The target is the disulfide bond reductase DsbH from Chlamydia pneumoniae.

Target sequence: ARRRASGENLQQTRPIAAANLQWESYAEALEHSKQDHKPICLFFTGSDWCMWCIKMQDQILQSSEFKHFAGVHLHMVEVDFPQKNHQPEEQRQKNQELKAQYKVTGFPELVFIDAEGKQLARMGFEPGGGAAYVSKVKSALKLR

Starting binder: GRPYRVLSVERLPDGKILVRVRMKRKDSERPTNALAKIAEGDVSVYQMAVDPSITIAIFPTREYAERLVAWANAQ

Predicted starting complex, target first:
């Protein structure tokens, strides 16, 4: 950041850092959503075993269209269910609670909720790229 | 054996068609490309949490689901 006479230079950033998704804890996302009214996107995934989750990451979440959309409109929360990598017990239990609460039985799934935890929409992996995916998310969330 | 075995085809209450396919875990490229072509990208895909060898694909019409079944049987 640089502040300059008025906030312009933003070249601030390294391209990757400026474009990357910003992952929040569930508690942080709730707090921030109460303040700014942006939906929370819960990404249910199996990071070290789920092949469709890897496709989701590579073709949708890492796309510039999704990164940009999420940075403007969403609070992103990863809800991971690893089979090989270590996960702290508290995190594992919280993730299981979220999975049960939203009745998620398959991965990947994005579940969009408001600051009170009300489900707004949900979507799984769809081939077709980030731009098409974002268009569907915007429609489901009634965003323009 | 067959790399993509269709286990079931079900009609959902909203009219969409759910297909369960057992897939080999190491290859997602061929199924991804087929799904994109078969349904013109209009398909939702999940891996079943309780049995990761099963892929769930949900299509808006039975015709698209039948295309996946034919493709899987031809592999």
């Amino acid at each position: 950041a640089r502040r300059r006479a008025s906030g312009e230079n933003l070249q601030q950033t390294r391209p990757i850092a400026a474009a990357n998704l910003q992952w929040e804890s569930y508690a942080e996302a709730l707090e921030h959503s109460k303040q700014d009214h942006k939906p929370i996107c819960l990404f249910f995934t199996g990071s070290d075993w789920c092949m469709w989750c890897i496709k989701m990451q590579d073709q949708i979440l890492q796309s510039s269209e999704f990164k940009h959309f999420a940075g403007v409109h969403l609070h992103m929360v990863e809800v991971d269910f690893p089979q090989k990598n270590h996960q702290p017990e508290e995190q594992r239990q919280k993730n299981q609670e979220l999975k049960a609460q939203y009745k998620v039985t398959g991965f990947p799934e994005l579940v969009f909720i408001d600051a009170e935890g009300k489900q707004l929409a949900r979507m799984g992996f769809e081939p077709g790229g980030g731009a098409a995916y974002v268009s569907k998310v915007k429609s489901a969330l009634k965003l323009r | 054996g067959r790399p993509y075995r269709v286990l079931s085809v079900e009609r959902l209450p909203d009219g969409k068609i759910l297909v369960r396919v057992r897939m080999k875990r190491k290859d997602s490229e061929r199924p991804t490309n087929a799904l994109a072509k078969i349904a013109e990208g209009d398909v939702s895909v999940y891996q079943m949490a309780v049995d990761p060898s099963i892929t769930i694909a949900i299509f808006p019409t039975r015709e698209y689901a039948e295309r996946l079944v034919a493709w899987a049987n031809a592999q």

Every structure and outcome here is a computed prediction, with no binding measurement behind it.

## Variant 1

Problem: In the starting binder, Val43 touches target Pro127, while Gln47 lies against target Trp49, Cys50 and Trp52 and hydrogen-bonds to the target backbone. What do Val43Trp and Gln47Asp do?

Solution: The predicted effect is strongly negative, so the start remains the running best. No reliable pose emerges. Burying a charge at 47 or crowding position 43 could be responsible.

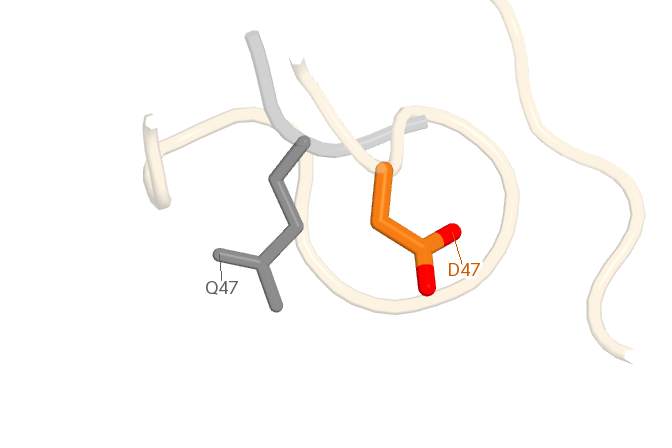
Gln47Asp, with the old binder overlaid on the new pose, the old side chain gray and the new orange; target residues, blue elsewhere, are out of range. The close-ups each come from a single predicted structure, whose polar contacts are dashed; the text counts only contacts that most of the models share.

## Variant 2

Problem: Ala36, in the binder's first helix, touches target Pro127. How does Ala36Val fare?

Solution: This mutation has a large negative predicted effect. Val36 meets target Trp52 instead, and binder Met23 loses target Met51 and Trp52. A branched side chain probably fits poorly here and displaces the helix.

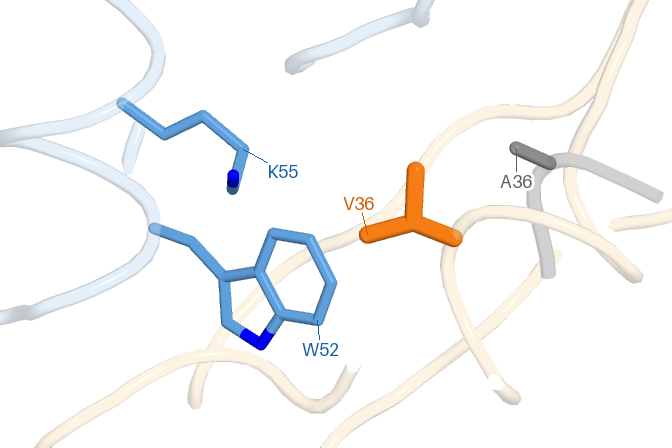
Ala36Val near target Trp52 and Lys55, with the old binder overlaid.

## Variant 3

Problem: Binder Asp27, in the first helix, has no steady target contact. Val45, in the third strand, touches target Trp52 and Phe125 and pairs with the latter's backbone. What follows from Asp27Ile and Val45Leu?

Solution: The predicted effect is negative. Ile27 reaches target Met51, Trp52 and Lys55, and Leu45 adds target Pro127, but binder Met23, Ser28 and Pro31 lose contacts. The new packing may come at the expense of the old.

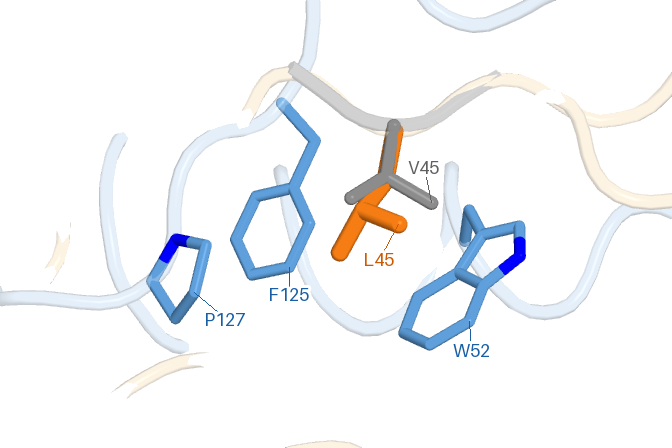
Val45Leu with target Trp52, Phe125 and Pro127.

## Variant 4

Problem: On the binder's third strand, Ser44 hydrogen-bonds to target Glu126, while Val45 and Gln47 both touch target Trp52. What happens with Ser44Leu, Val45Tyr and Gln47His?

Solution: Together their predicted effect is strongly negative. The binder cannot be placed with confidence. Larger side chains may obstruct the strand's pairing with the target, though no single mutation can be blamed.

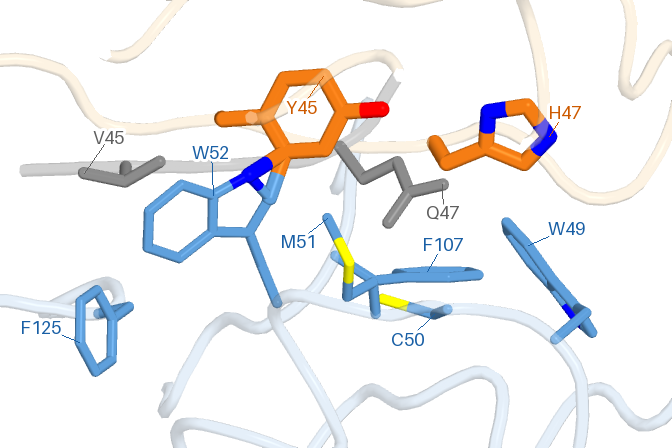
Gln47His and Val45Tyr amid target residues including Trp49, Trp52, Phe107 and Phe125.

## Variant 5

Problem: Binder Val45 rests against target Trp52 and Phe125. What does Val45Leu do alone?

Solution: Its predicted effect is negative. Leu45 keeps both partners and the backbone bond, but binder Met23 and Pro31 lose target Trp52. Leucine's different branching may disturb the neighboring packing in this version of the binder.

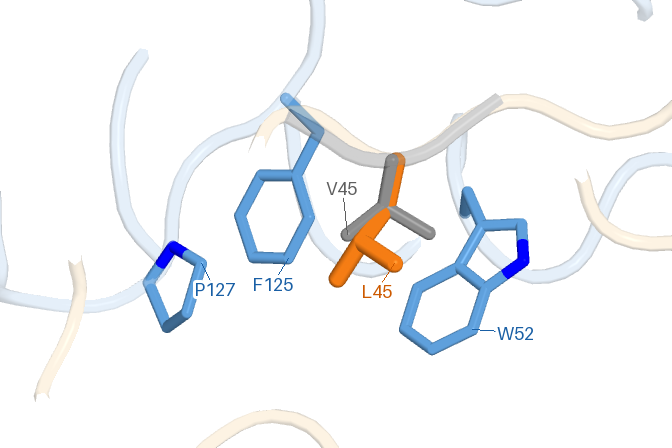
Val45Leu beside target Trp52, Phe125 and Pro127.

## Variant 6

Problem: Binder Thr32, in the first helix, touches target Trp52, Lys55 and Phe125. Ala36 meets target Pro127, and Val45 meets target Trp52 and Phe125. How do Thr32Met, Ala36Trp and Val45Met fare?

Solution: A large negative effect is predicted. Met32 lacks the contact with target Phe125, while Trp36 keeps target Pro127 and Met45 gains it. Binder Met23 and Pro31 again lose target Trp52. Given variant 2, bulk at 36 is a plausible contributor.

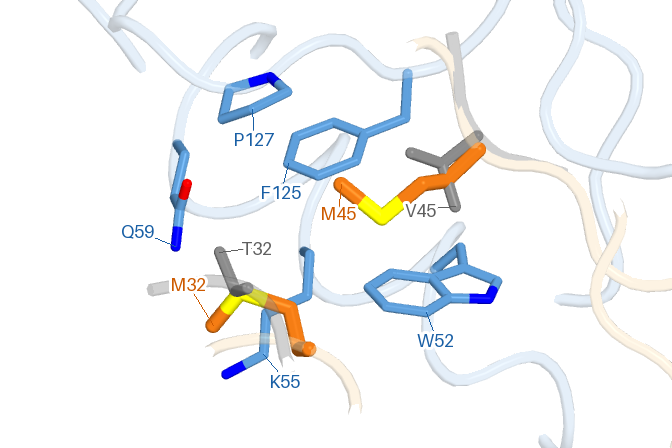
Val45Met and Thr32Met with target Trp52, Lys55, Gln59, Phe125 and Pro127.

## Variant 7

Problem: Binder Ser44 hydrogen-bonds to target Glu126, and Gln47 to the backbone of target Met51, Trp52 and Phe107. What do Ser44Pro and Gln47Asn do?

Solution: The predicted effect is strongly negative, and no dependable pose is found. Proline lacks a backbone NH and may distort the strand. Asparagine shortens the reach at 47, but its share is not isolated.

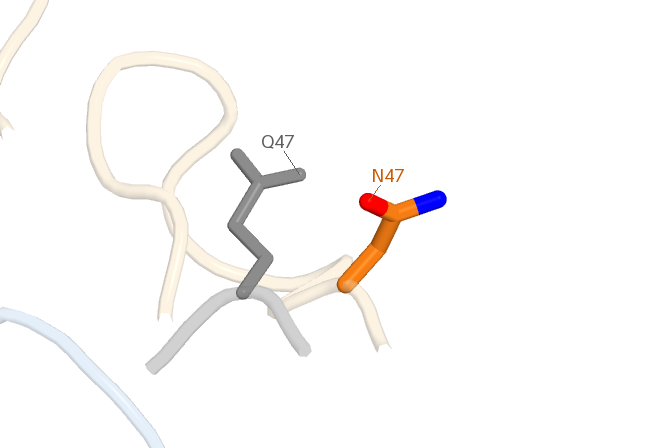
Gln47Asn, with the old binder overlaid on the new pose.

## Variant 8

Problem: Binder Thr32 contacts target Trp52, Lys55 and Phe125, and Ala36 contacts target Pro127. What comes of Thr32Leu and Ala36Leu?

Solution: The pair has a large negative predicted effect. Leu32 touches target Met51 and Trp52, while Leu36 spreads over target Trp52, Lys55 and Pro127. Binder Met23 and Pro31 lose contacts, suggesting that the helix resettles around the added bulk.

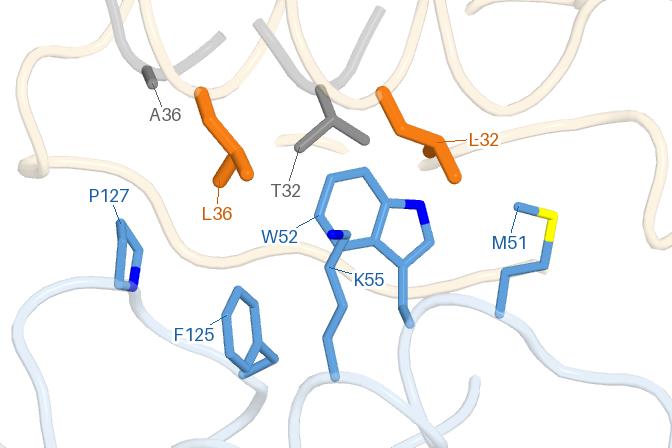
Thr32Leu and Ala36Leu near target Met51, Trp52, Lys55, Phe125 and Pro127, with the old binder overlaid.

## Variant 9

Problem: Binder Ala36 touches target Pro127. Asp42, in a binder loop, forms a salt bridge with target Lys136 but sits near the like-charged target Glu126. What about Ala36Leu with Asp42Gly?

Solution: The effect is predicted to be strongly negative. The pose shifts, leaving Leu36 grazing target Trp52 and Lys55, and Gly42 grazing target Pro127. Crowding at 36 is again a likely cause, possibly compounded by the lost salt bridge.

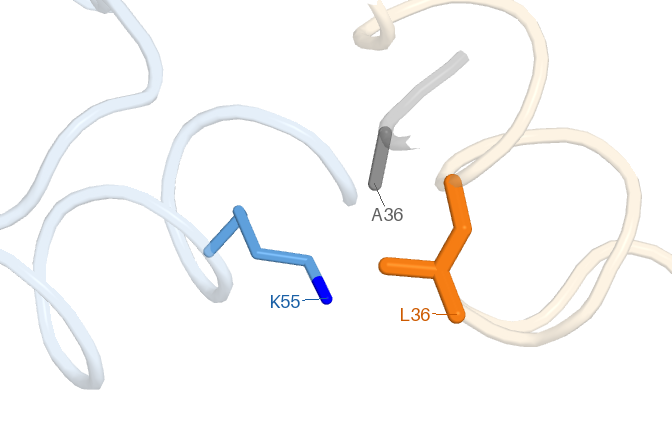
Ala36Leu near target Lys55, with the old binder overlaid.

## Variant 10

Problem: Binder Thr32 and Val45 both touch target Trp52 and Phe125, and Thr32 also meets target Lys55. What do Thr32Tyr and Val45Ile do?

Solution: The predicted effect is positive, and both mutations enter the running best. Tyr32 keeps the old partners, reaches target Pro127 and hydrogen-bonds to target Gln59. Ile45 preserves valine's contacts. A ring with a polar tip seems suited to this partly hydrophobic surface, although either mutation could supply the gain.

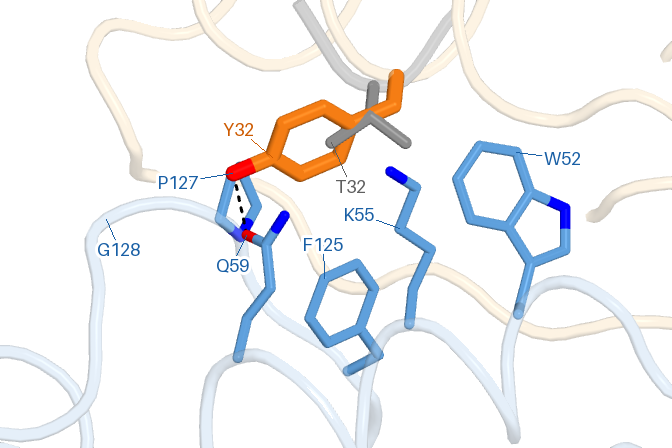
Thr32Tyr with target Trp52, Lys55, Gln59, Phe125 and Pro127.

## Variant 11

Problem: Binder Ser28, in the first helix, now touches target Met51, Trp52 and Lys55. Binder loop residues Glu40 and Val50 have no steady target partners. How do Ser28Gly, Glu40Gly and Val50Asp fare?

Solution: A slightly positive effect is predicted, and all three carry forward. Gly28 only brushes the former partners, Gly40 brushes target Pro127, and Asp50 makes no lasting contact. Binder Ile45 gains target Pro127, while Asp42 loses both its salt bridge and its like-charge encounter. These contacts do not clearly explain the gain.

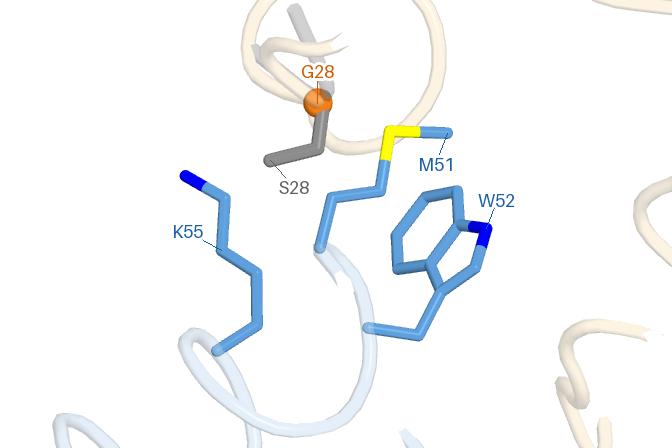
Ser28Gly with target Met51, Trp52 and Lys55.

## Variant 12

Problem: Binder Ser44 hydrogen-bonds to target Glu126, and Ile45 touches target Trp52, Phe125 and Pro127. What follows from Ser44Gln and Ile45Leu?

Solution: The predicted effect is slightly negative, so the running best stands. Gln44 bonds to target Glu126 and the Gly124 backbone, and Leu45 keeps isoleucine's partners. Binder Ala36 loses target Pro127 and Gln47 loses target Trp52, which may offset the added bond.

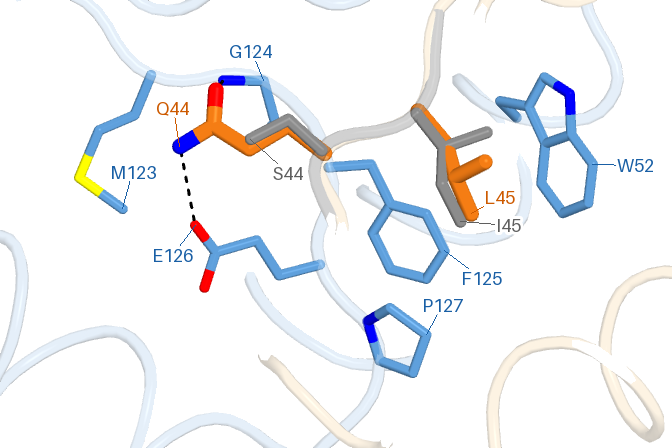
Ile45Leu and Ser44Gln with target Trp52 and Met123 through Pro127.

## Variant 13

Problem: Pro31, in the binder's first helix, lies against target Trp52. What does Pro31Phe do?

Solution: Its predicted effect is positive, and Phe31 joins the running best. It still touches target Trp52. Binder Arg25 gains target Met51, while Leu35 loses target Trp52 and Ser44 its bond to target Glu126. An aromatic ring may fit the tryptophan better, and removing proline may steady the helix.

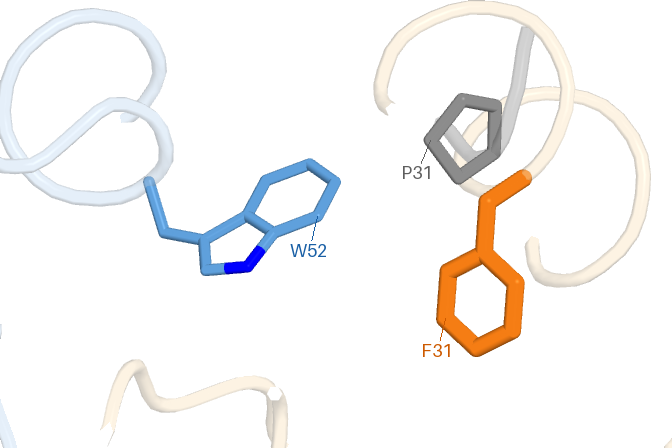
Pro31Phe beside target Trp52.

## Variant 14

Problem: Binder Asp42 now only grazes target Lys136. How does Asp42Trp fare?

Solution: The predicted effect is about neutral, and Asp42 stays. Trp42 covers target Phe125, Glu126 and Pro127, but binder Tyr32 and Ala36 lose that proline. The ring appears to trade one set of contacts for another.

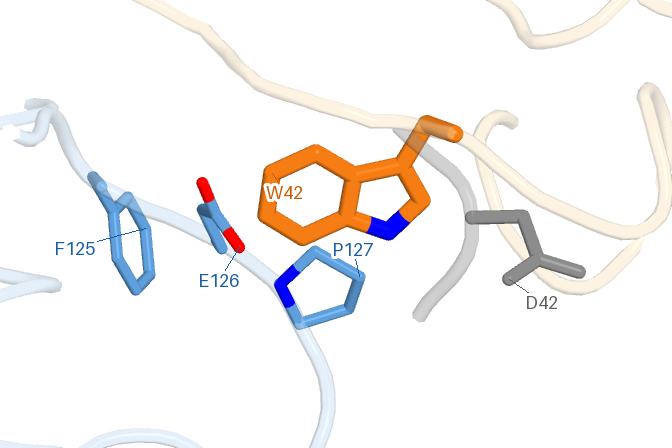
Asp42Trp near target Phe125, Glu126 and Pro127, with the old binder overlaid.

## Variant 15

Problem: Binder helix residue Arg25 touches target Met51 and bonds to the backbone of target Trp49. The backbone of binder loop residue Gly41 bonds to target Lys136, and Gln47 lies along target Trp49 through Trp52. What do Arg25Lys, Gly41His and Gln47Asn do?

Solution: Little net change is predicted, and none is kept. Lys25 retains the packing but loses the bond, His41 adds a bond to target Lys136, and Asn47 keeps glutamine's contacts while also bonding to the target Trp52 backbone. The shorter amide seems acceptable here, which casts suspicion on Pro44 in variant 7, although the backgrounds differ.

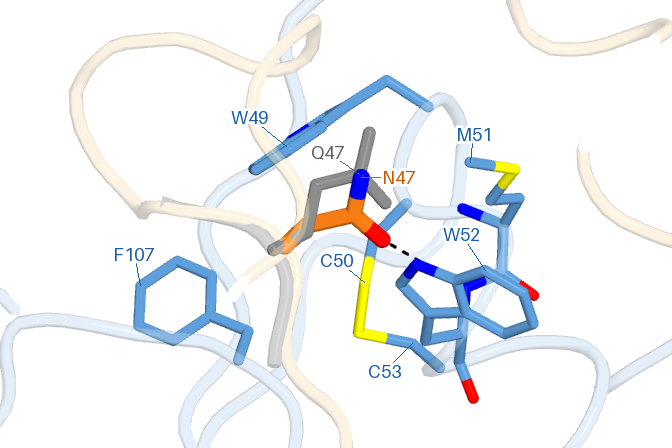
Gln47Asn with target Trp49 through Cys53 and Phe107.

## Variant 16

Problem: Binder Ile45 touches target Trp52, Phe125 and Pro127. Binder Pro60, in a loop, and Tyr64, in the second helix, lack steady target contacts. What comes of Ile45Leu, Pro60Ala and Tyr64Pro?

Solution: The running best stays, as the predicted effect is roughly neutral. Leu45 loses target Pro127 but keeps its other contacts, and Ala60 and Pro64 gain none. Leucine's cost may depend on its surroundings; the contacts do not settle why.

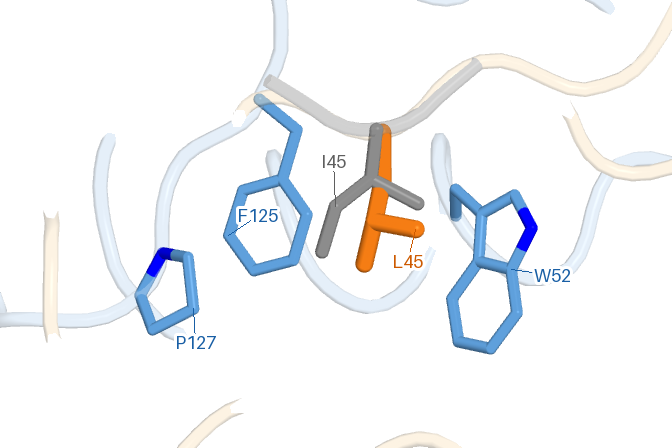
Ile45Leu with target Trp52, Phe125 and Pro127.

## What the predictions favor

The overall best is variant 13, which carries Ser28Gly, Pro31Phe, Thr32Tyr, Glu40Gly, Val45Ile and Val50Asp. Relative to the start, their combined predicted effect is strongly positive, and the modelled interface is confident.

Final binder: GRPYRVLSVERLPDGKILVRVRMKRKDGERFYNALAKIAGGDVSIYQMADDPSITIAIFPTREYAERLVAWANAQ

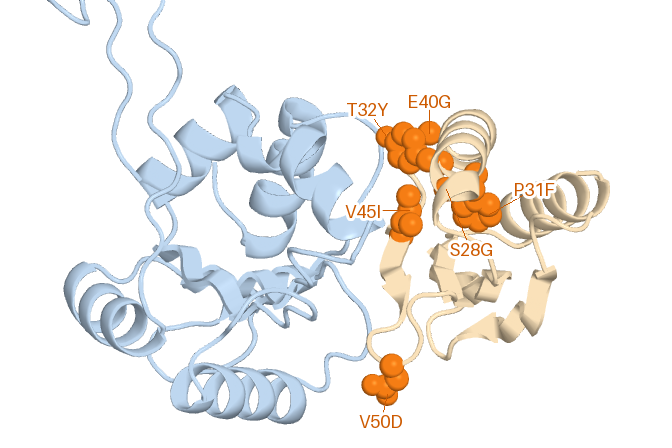
The final complex, with the target pale blue, the binder pale orange and side chains that differ from the start as orange spheres.

The predictions favor a helix and a strand that together cover target Trp52, Phe125 and Pro127. On the binder's helix, they favor aromatic Phe31, small Ala36, and Tyr32, which bonds to target Gln59 and was introduced together with Ile45.

On the binder's strand, position 45 suits a hydrophobic, beta-branched residue whose backbone pairs with target Phe125. Position 47 suits a neutral amide that bonds to the target backbone around Met51. Backbone bonds from binder Gln47 and Ala49 to target Phe107 and Thr105 extend the pairing.

The predictions argue against enlarging binder position 36 and show no advantage for leucine at 45. Trp43, Pro44, Tyr45, Asp47 and His47 in the binder also call for caution, though each appears only alongside other mutations. Added contacts seem to bring little when they displace existing packing.